A minibinder for an aldehyde ferredoxin oxidoreductase domain protein, step by step

The target is a Sutterellaceae protein containing an aldehyde ferredoxin oxidoreductase C-terminal domain. Its site is a patch of helices and loops with both nonpolar and charged side chains. The binder has 93 residues. All structures and binding effects here are model predictions, not experimental findings.

Target sequence: MLNSLYNRDPMSHGHINFTRCGLPIDVQKRIGEKFWGSPDTVDAIGDYTPTNIYKMKRLQWVVARKELHDMLGICSWTAPWEVSPLREKGYIGDIEMESKVFRAVTGIEMTQDDLDKAGLRAFILQRLYTMRQLKSRNPRQDHDQYPEWIFWDPKDKAPFTKGTIRMERSDIEKSFDLFYGLMDFDVKTGAPTEKSLKEYGLDFALPTMKQEGLM

Starting binder: SRFKSIADVFNKLANVFEDFSETISYLKKMAREHGEEIEKFAEKIENGDFSDDDFDDDDEEYDPYMVAIYLKMVFSGMTGMSVPALIRELQKQ

Predicted complex (target, then binder):
């Protein structure tokens, strides 16, 4: 889903897949529960599990962090800091590392929430540019697409897990519904709303988007 | 990378962040005491030669396996260094 949101370029800047790295499922569930509210954040070992709001909350978090790291010029800092090798910490790490690094480098006090919001602002701005480039009011239809081979390959294995259960198209559509809902986007089109633009300080773009017939 | 070595990265992070200092000290200790075992687990992870059965759900520690995962996840992808190379760098410290 991350690649479908970003220019269809198979970018290597995404977050590491815990299952492919061999991270034990009980550790993954503890991390998911702590940071995104439920052990349902993660798939079962070896098999795809149905999408849910917690998986989409984690995706929103990944999007924020990807944009934040790009703005800070810290591509090598996409490391999964939510994991620790320390058993006394239950192998759970620290997701406020970027605010600590930012303060140490700049002397500027910003909370991790402030920085994550800035990351999501950058994502929304890029989506507005994508809509202008495509001349489309419907980025869900005209941009946010999965490759067709994910759904039909008879020897399909879950491309993001080690299991044999492939993704269902209805599950991908539900994922977009949930993600657009979290972002306050129009669920039918995947376009940002005036509400979402105002929330992220992007309402300066409204006149241009309206003049071009894109909002 | 802009870093001279992985040891420079670890030391700079530990110097700025107290919580990360504990992690680096632990990784150095594990590299010295269990380096060969960590490398064997890292090879299994690299080859996809692992399963949920490799992670025992009783009370036994998984420390060398978790260190191998952590080095693979955090530093191997960032630096392009293999886990054996990362172990050697940690042992220099």
């Amino acid at each position: 889903m991350l690649n479908s949101l970003y220019n269809r370029d198979p970018m290597s800047h995404g977050h590491i897949n815990f299952t492919r790295c061999g991270l034990p499922i009980d550790v993954q569930k503890r991390i998911g529960e702590k940071f995104w509210g439920s052990p349902d954040t993660v798939d079962a070992i070896g098999d795809y599990t149905p999408t849910n709001i917690y998986k989409m909350k984690r995706l929103q978090w990944v999007v924020a962090r990807k944009e934040l790291h790009d703005m800070l010029g810290i591509c090598s800092w996409t490391a999964p800091w939510e994991v620790s090798p320390l058993r006394e910490k239950g192998y759970i790490g620290d997701i406020e590392m970027e605010s600590k690094v930012f303060r140490a480098v700049t002397g500027i006090e910003m909370t991790q929430d402030d920085l994550d919001k800035a990351g999501l602002r950058a994502f929304i701005l890029q989506r507005l540019y994508t809509m202008r480039q495509l001349k489309s009011r419907n980025p869900r239809q005209d941009h946010d697409q999965y490759p067709e081979w994910i759904f039909w390959d008879p020897k399909d294995k879950a491309p993001f897990t080690k299991g044999t259960i492939r993704m269902e198209r209805s599950d991908i559509e539900k994922s977009f519904d949930l993600f657009y809902g979290l972002m306050d986007f129009d669920v039918k089109t995947g376009a940002p709303t005036e509400k979402s633009l105002k929330e992220y300080g992007l309402d300066f773009a409204l006149p241009t988007m309206k003049q071009e017939g894109l909002m | 990378s802009r870093f001279k070595s992985i040891a420079d990265v670890f030391n700079k992070l530990a110097n700025v962040f107290e919580d990360f200092s504990e992690t680096i000290s632990y990784l150095k200790k594990m590299a010295r005491e269990h380096g060969e075992e960590i490398e064997k687990f890292a090879e299994k992870i690299e080859n996809g030669d692992f399963s949920d059965d490799d992670f025992d759900d009783d009370d036994e520690e998984y420390d060398p396996y978790m260190v191998a995962i952590y080095l693979k996840m955090v530093f191997s992808g960032m630096t392009g260094m293999s886990v054996p190379a990362l172990i050697r760098e940690l042992q220099k410290q």

Each step is compared with the parent sequence, the best design so far, and mutations are carried forward only when they improve on it.

It would seem that valine in place of the binder's Glu61 lowers predicted affinity. The loop glutamate has no steady contact, whereas valine reaches the target's Pro24 and Tyr91. That added packing does not explain the loss.

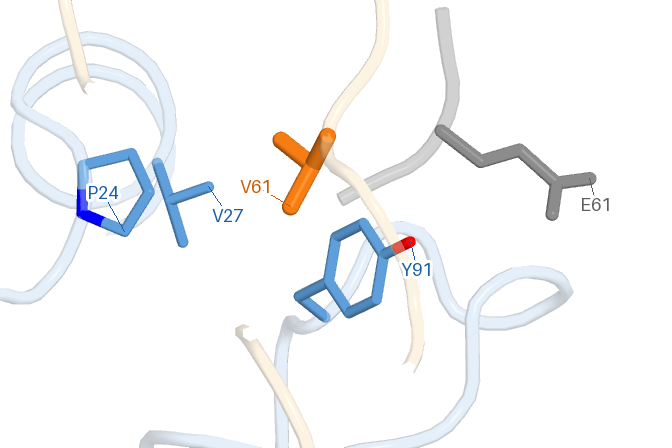
Valine in place of Glu61 near target Pro24, Val27 and Tyr91, with the old binder laid onto the new pose (old side chain gray, new orange, target blue). Each close-up shows one of several predicted models, with close polar atoms joined by dashes; the text goes by what most predictions agree on, which may be fewer bonds.

With aspartate in place of Tyr26, in its second helix, the binder is expected to bind less readily. Tyrosine rests against target Pro85 and Leu86, while the variant has no reliable pose. A short, charged side chain probably covers this nonpolar pair poorly.

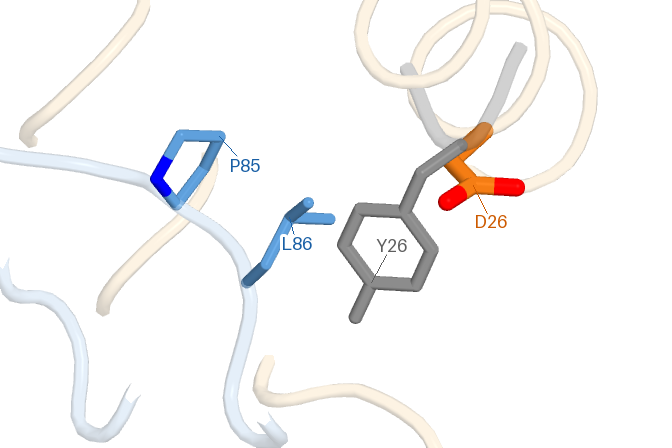
Aspartate in place of Tyr26, with target Pro85 and Leu86.

If the binder is given glutamate in place of loop residue Asp52, it will likely bind no differently. Aspartate touches target Ile45. The longer glutamate also reaches Pro24 and Ile25, hydrogen bonding to the latter's backbone, without evident benefit.

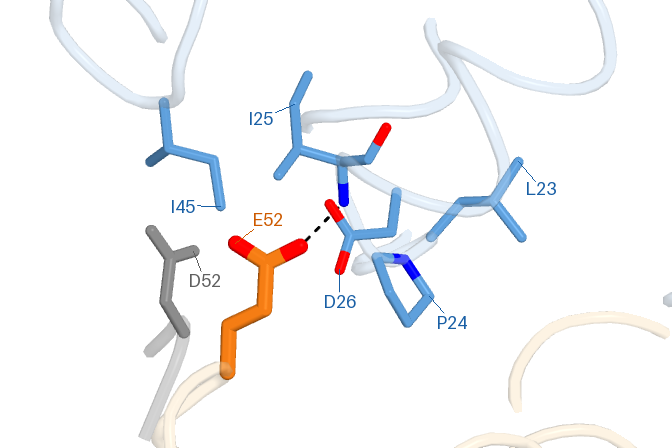
Glutamate in place of Asp52, with target Pro24, Ile25 and Ile45.

The short version for tryptophan in place of Met66, in the binder's third helix: likely much worse binding. Methionine lies against target Pro24 and Tyr91, and tryptophan leaves the pose uncertain. A rigid double ring may not fit where a flexible chain does.

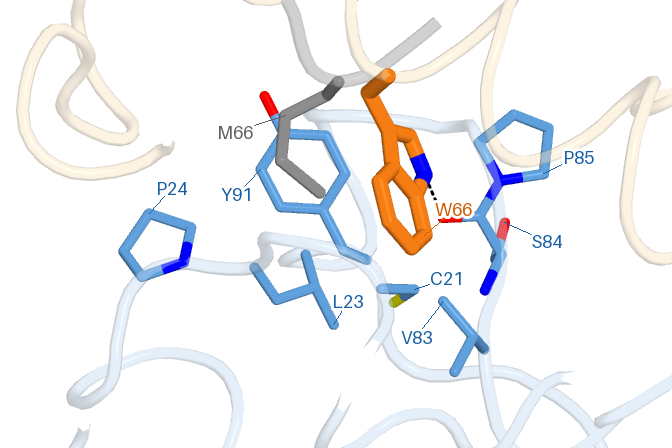
Tryptophan in place of Met66, with target Leu23, Pro24, Pro85 and Tyr91.

Introduced into the parent sequence, phenylalanine in place of Tyr26 produces no net change in predicted binding. Both rings cover target Pro85 and Leu86, which suggests that the hydroxyl is dispensable.

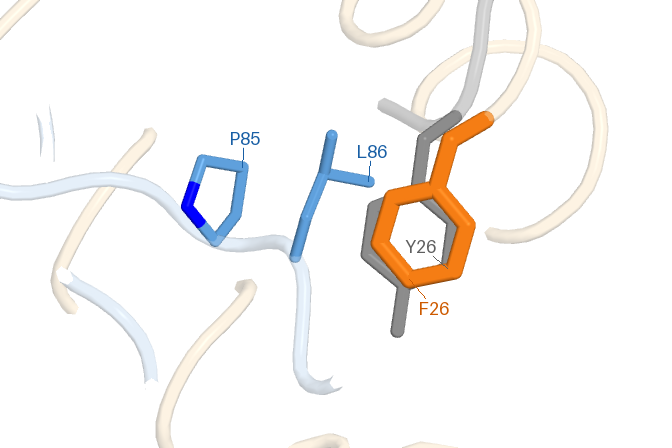
Phenylalanine in place of Tyr26, with target Pro85 and Leu86.

Tyrosine in place of the binder's Leu27 would seem to leave predicted affinity lower. Leucine meets target Pro85 from the second helix, but the variant cannot be placed with confidence. The larger ring may crowd this spot.

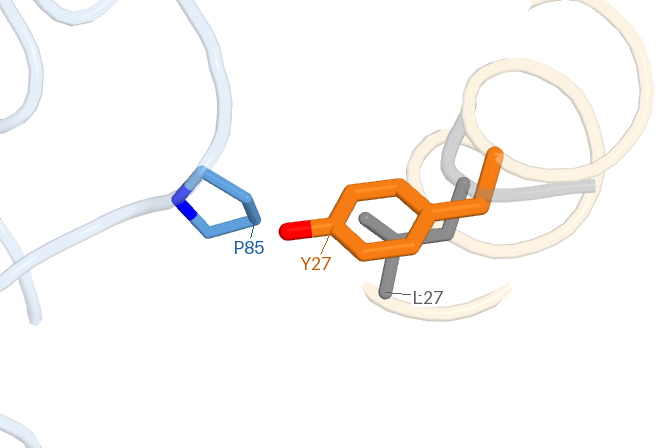
Tyrosine in place of Leu27, with target Pro85.

Carrying glutamate in place of Tyr70, in the third helix, the binder is predicted to bind less readily. Tyrosine spans target Val83, Ser84 and Pro85. Glutamate loses Val83 and brings a charge to a largely nonpolar surface, either of which could be costly.

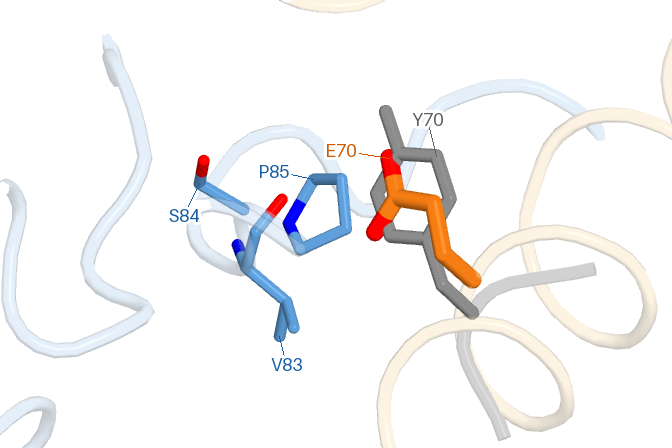
Glutamate in place of Tyr70, with target Val83, Ser84 and Pro85.

If the binder is given both phenylalanine in place of Leu27 and leucine in place of Asp52, it will likely bind far worse. The original residues touch target Pro85 and Ile45, respectively, and no trustworthy pose emerges without them. The result echoes the earlier ring at binder position 27, but neither mutation is tested alone.

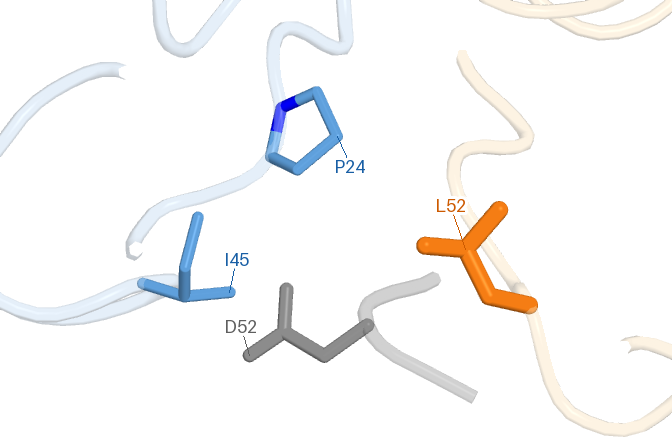
Leucine in place of Asp52 near target Pro24 and Ile45, with the variant laid onto the earlier design's pose.

In brief, for glycine in place of the binder's Ile69: likely worse binding. Isoleucine sits against target Gly22 and Leu23, whereas glycine only grazes Cys21 and Leu23. Removing the side chain presumably leaves a gap, and glycine may also loosen the third helix.

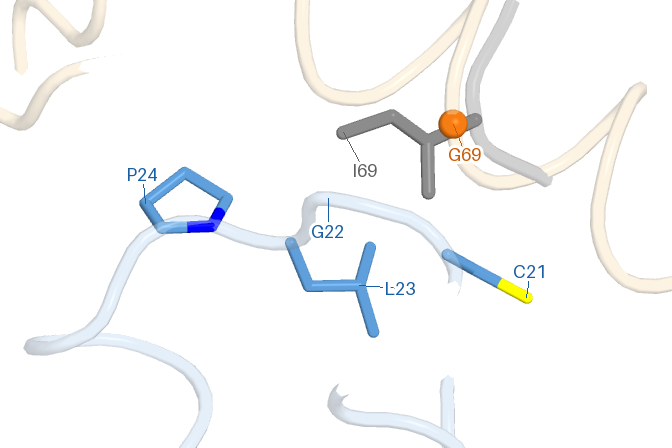
Glycine in place of Ile69, with target Cys21, Gly22 and Leu23.

Placed in the parent sequence, tryptophan in place of Asp52 leaves modelled binding about the same. It keeps target Ile45 and adds Thr19, Gly22 and Pro24. Meanwhile, the binder's Phe55 loses Pro24 and its Ile69 loses Gly22, so contacts may simply be changing hands.

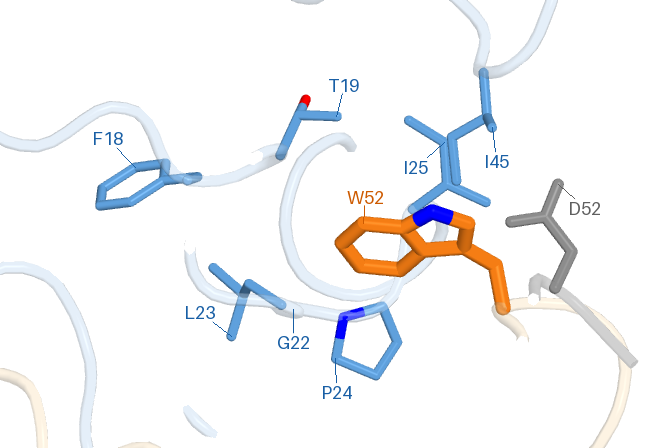
Tryptophan in place of Asp52, with target Thr19, Gly22, Pro24 and Ile45.

It would seem that isoleucine in place of the binder's Tyr70 reduces predicted affinity. It keeps target Val83 and Pro85 but misses Ser84, and the binder's Met73 slips off Val83. Since glutamate also falls short here, the broad ring probably matters more than nonpolar character alone.

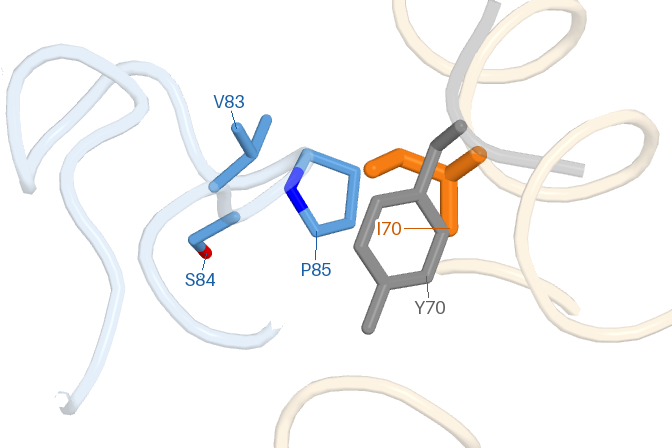
Isoleucine in place of Tyr70, with target Val83, Ser84 and Pro85.

With phenylalanine in place of both Lys12 and Tyr26, the binder is expected to bind more readily. Lys12, in the first helix, has no lasting contact, while its replacement meets target Trp77. Binder position 26 still covers target Pro85 and Leu86, and the backbone of the binder's Glu60 gains a hydrogen bond to target Arg87. New aromatic packing is a plausible reason, as Phe26 alone is neutral, but Phe12 is never tested separately. Both mutations enter the parent sequence.

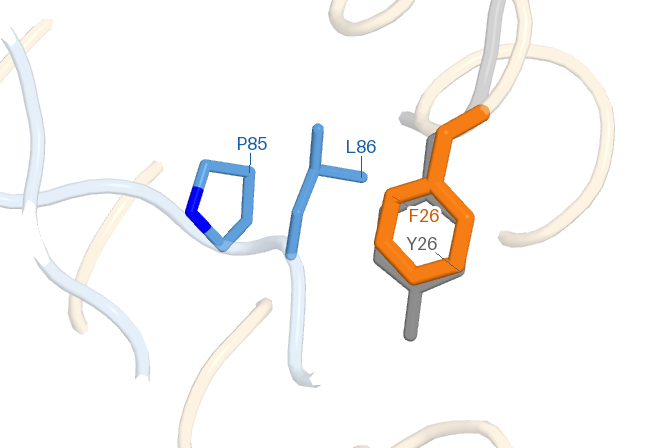
Phenylalanine in place of Tyr26, with target Pro85 and Leu86.

Given serine in place of loop residue Glu60, the binder will likely bind as before. The hydrogen bond to target Arg87 survives, as one might expect of a bond made by the backbone.

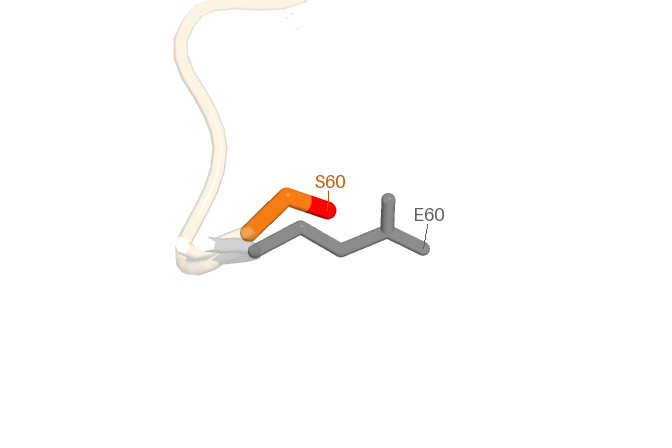
Serine in place of Glu60, with no target residue close enough to be drawn.

The short version for leucine in place of the binder's Asp57: likely better binding. The loop aspartate only brushes target Arg87. Leucine settles against target Pro24, Asp26, Val27 and Tyr91, and its backbone hydrogen bonds to Tyr91. Nearby, the binder's Glu60 trades its backbone bond to target Arg87 for a salt bridge. Covering a mostly nonpolar patch probably helps anchor the loop, and Leu57 joins the parent sequence.

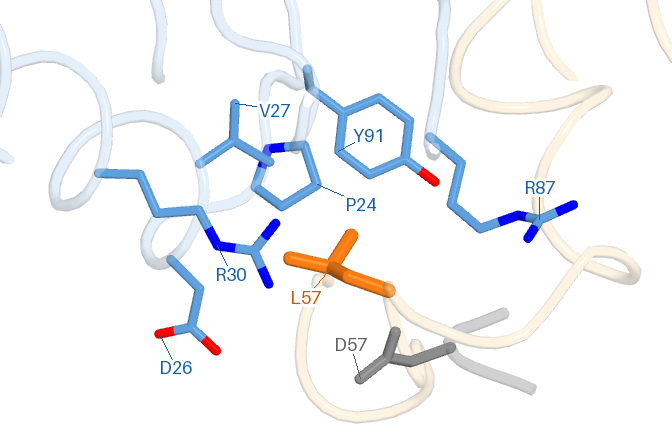
Leucine in place of Asp57, with target Pro24, Asp26, Val27, Arg87 and Tyr91.

Introduced into this newer parent sequence, tryptophan in place of Met66 produces a large loss in predicted binding. This time there is a pose. The ring keeps target Tyr91, gives up Pro24, reaches Leu23, Val83 and Pro85, and hydrogen bonds to the Ser84 backbone. The binder's Asp52 also loses its hold on target Pro24 and Ile25. Despite its extra contacts, the bulky ring may be forcing the surrounding interface out of position.

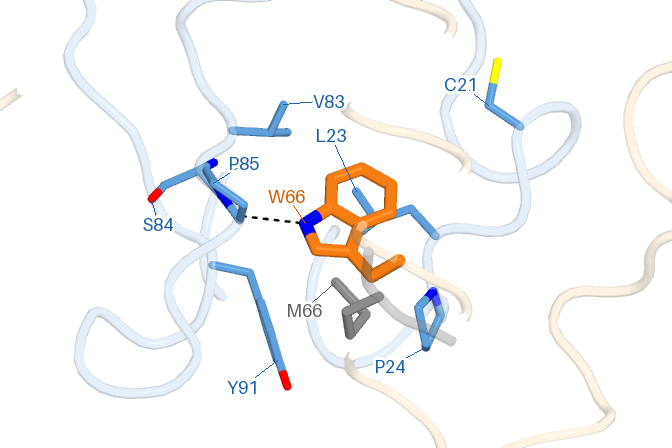
Tryptophan in place of Met66, with target Leu23, Pro24, Val83, Ser84, Pro85 and Tyr91.

Asparagine in place of the binder's Phe17 would seem to raise predicted affinity. In the parent sequence, this loop phenylalanine leans on target Asp94 and Lys100, both charged. Asparagine hydrogen bonds to both and also packs against Met97 and Lys100. Its amide can donate and accept hydrogen bonds, which likely suits this pair better than a nonpolar ring. Asn17 is kept.

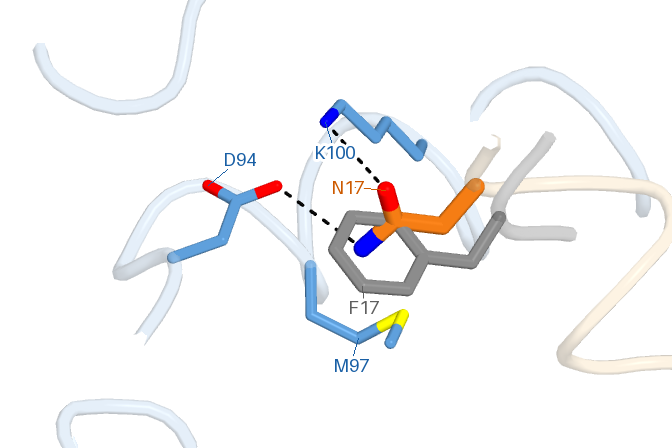
Asparagine in place of Phe17, with target Asp94, Met97 and Lys100.

With isoleucine in place of Val16, in its first helix, the binder is predicted to bind as before. Valine touches target Ala104, while isoleucine meets Met97, Lys100 and Val101 instead. One small patch of packing appears to be as good as the other, and valine stays.

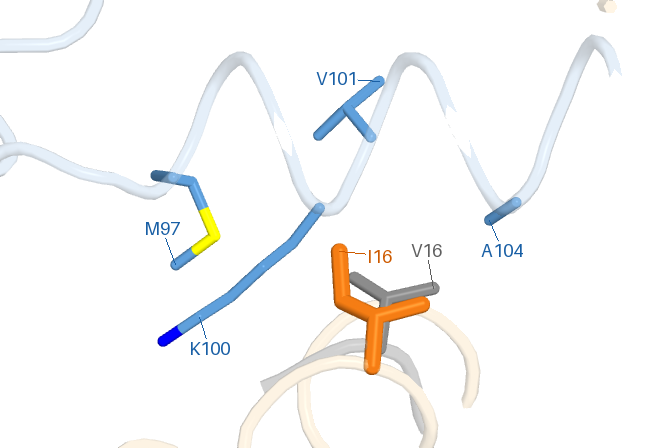
Isoleucine in place of Val16, with target Met97, Lys100, Val101 and Ala104.

The best design overall carries Phe12, Asn17, Phe26 and Leu57. It is predicted to bind far better than the starting binder, and its interface is modelled with confidence.

Final binder: SRFKSIADVFNFLANVNEDFSETISFLKKMAREHGEEIEKFAEKIENGDFSDDDFDLDDEEYDPYMVAIYLKMVFSGMTGMSVPALIRELQKQ

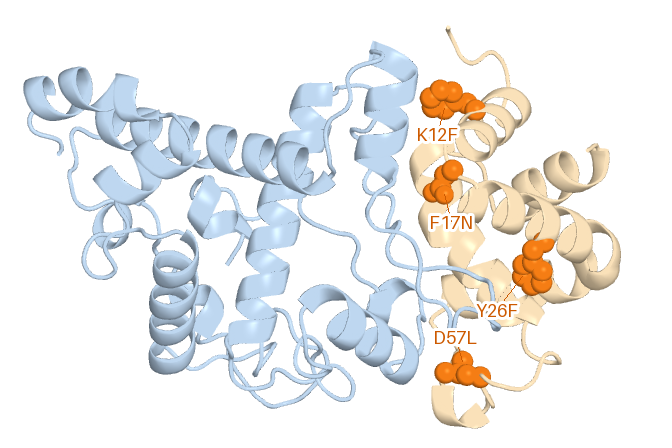
The final complex, with the target pale blue, the binder pale orange and side chains that differ from the start as orange spheres.

For this target, the predictions favor a closely fitted nonpolar center. Around target Pro85, they prefer an aromatic ring at binder position 26, leucine at 27 and tyrosine at 70. Along the target's Gly22 to Pro24 stretch, they favor the binder's Ile69 and its flexible Met66, with its Leu57 filling the patch beside target Val27 and Tyr91. The binder's Tyr65 and Met73 also make contact in this central region, but are untested.

Toward the edge, the predictions favor asparagine at binder position 17, facing target Asp94 and Lys100. Phenylalanine at binder position 12, which ends up against target Val101 and Ala104, is supported only together with Phe26. Binder positions 16, 52 and 60 tolerate the single mutations tried.

The predictions argue against acidic side chains at binder positions 26 and 70, rings at 27, tryptophan at 66, isoleucine at 70, glycine at 69 and valine at 61. Extra contacts alone are no guarantee of better predicted binding; they seem to help when the side chain suits both the space and the chemistry it faces.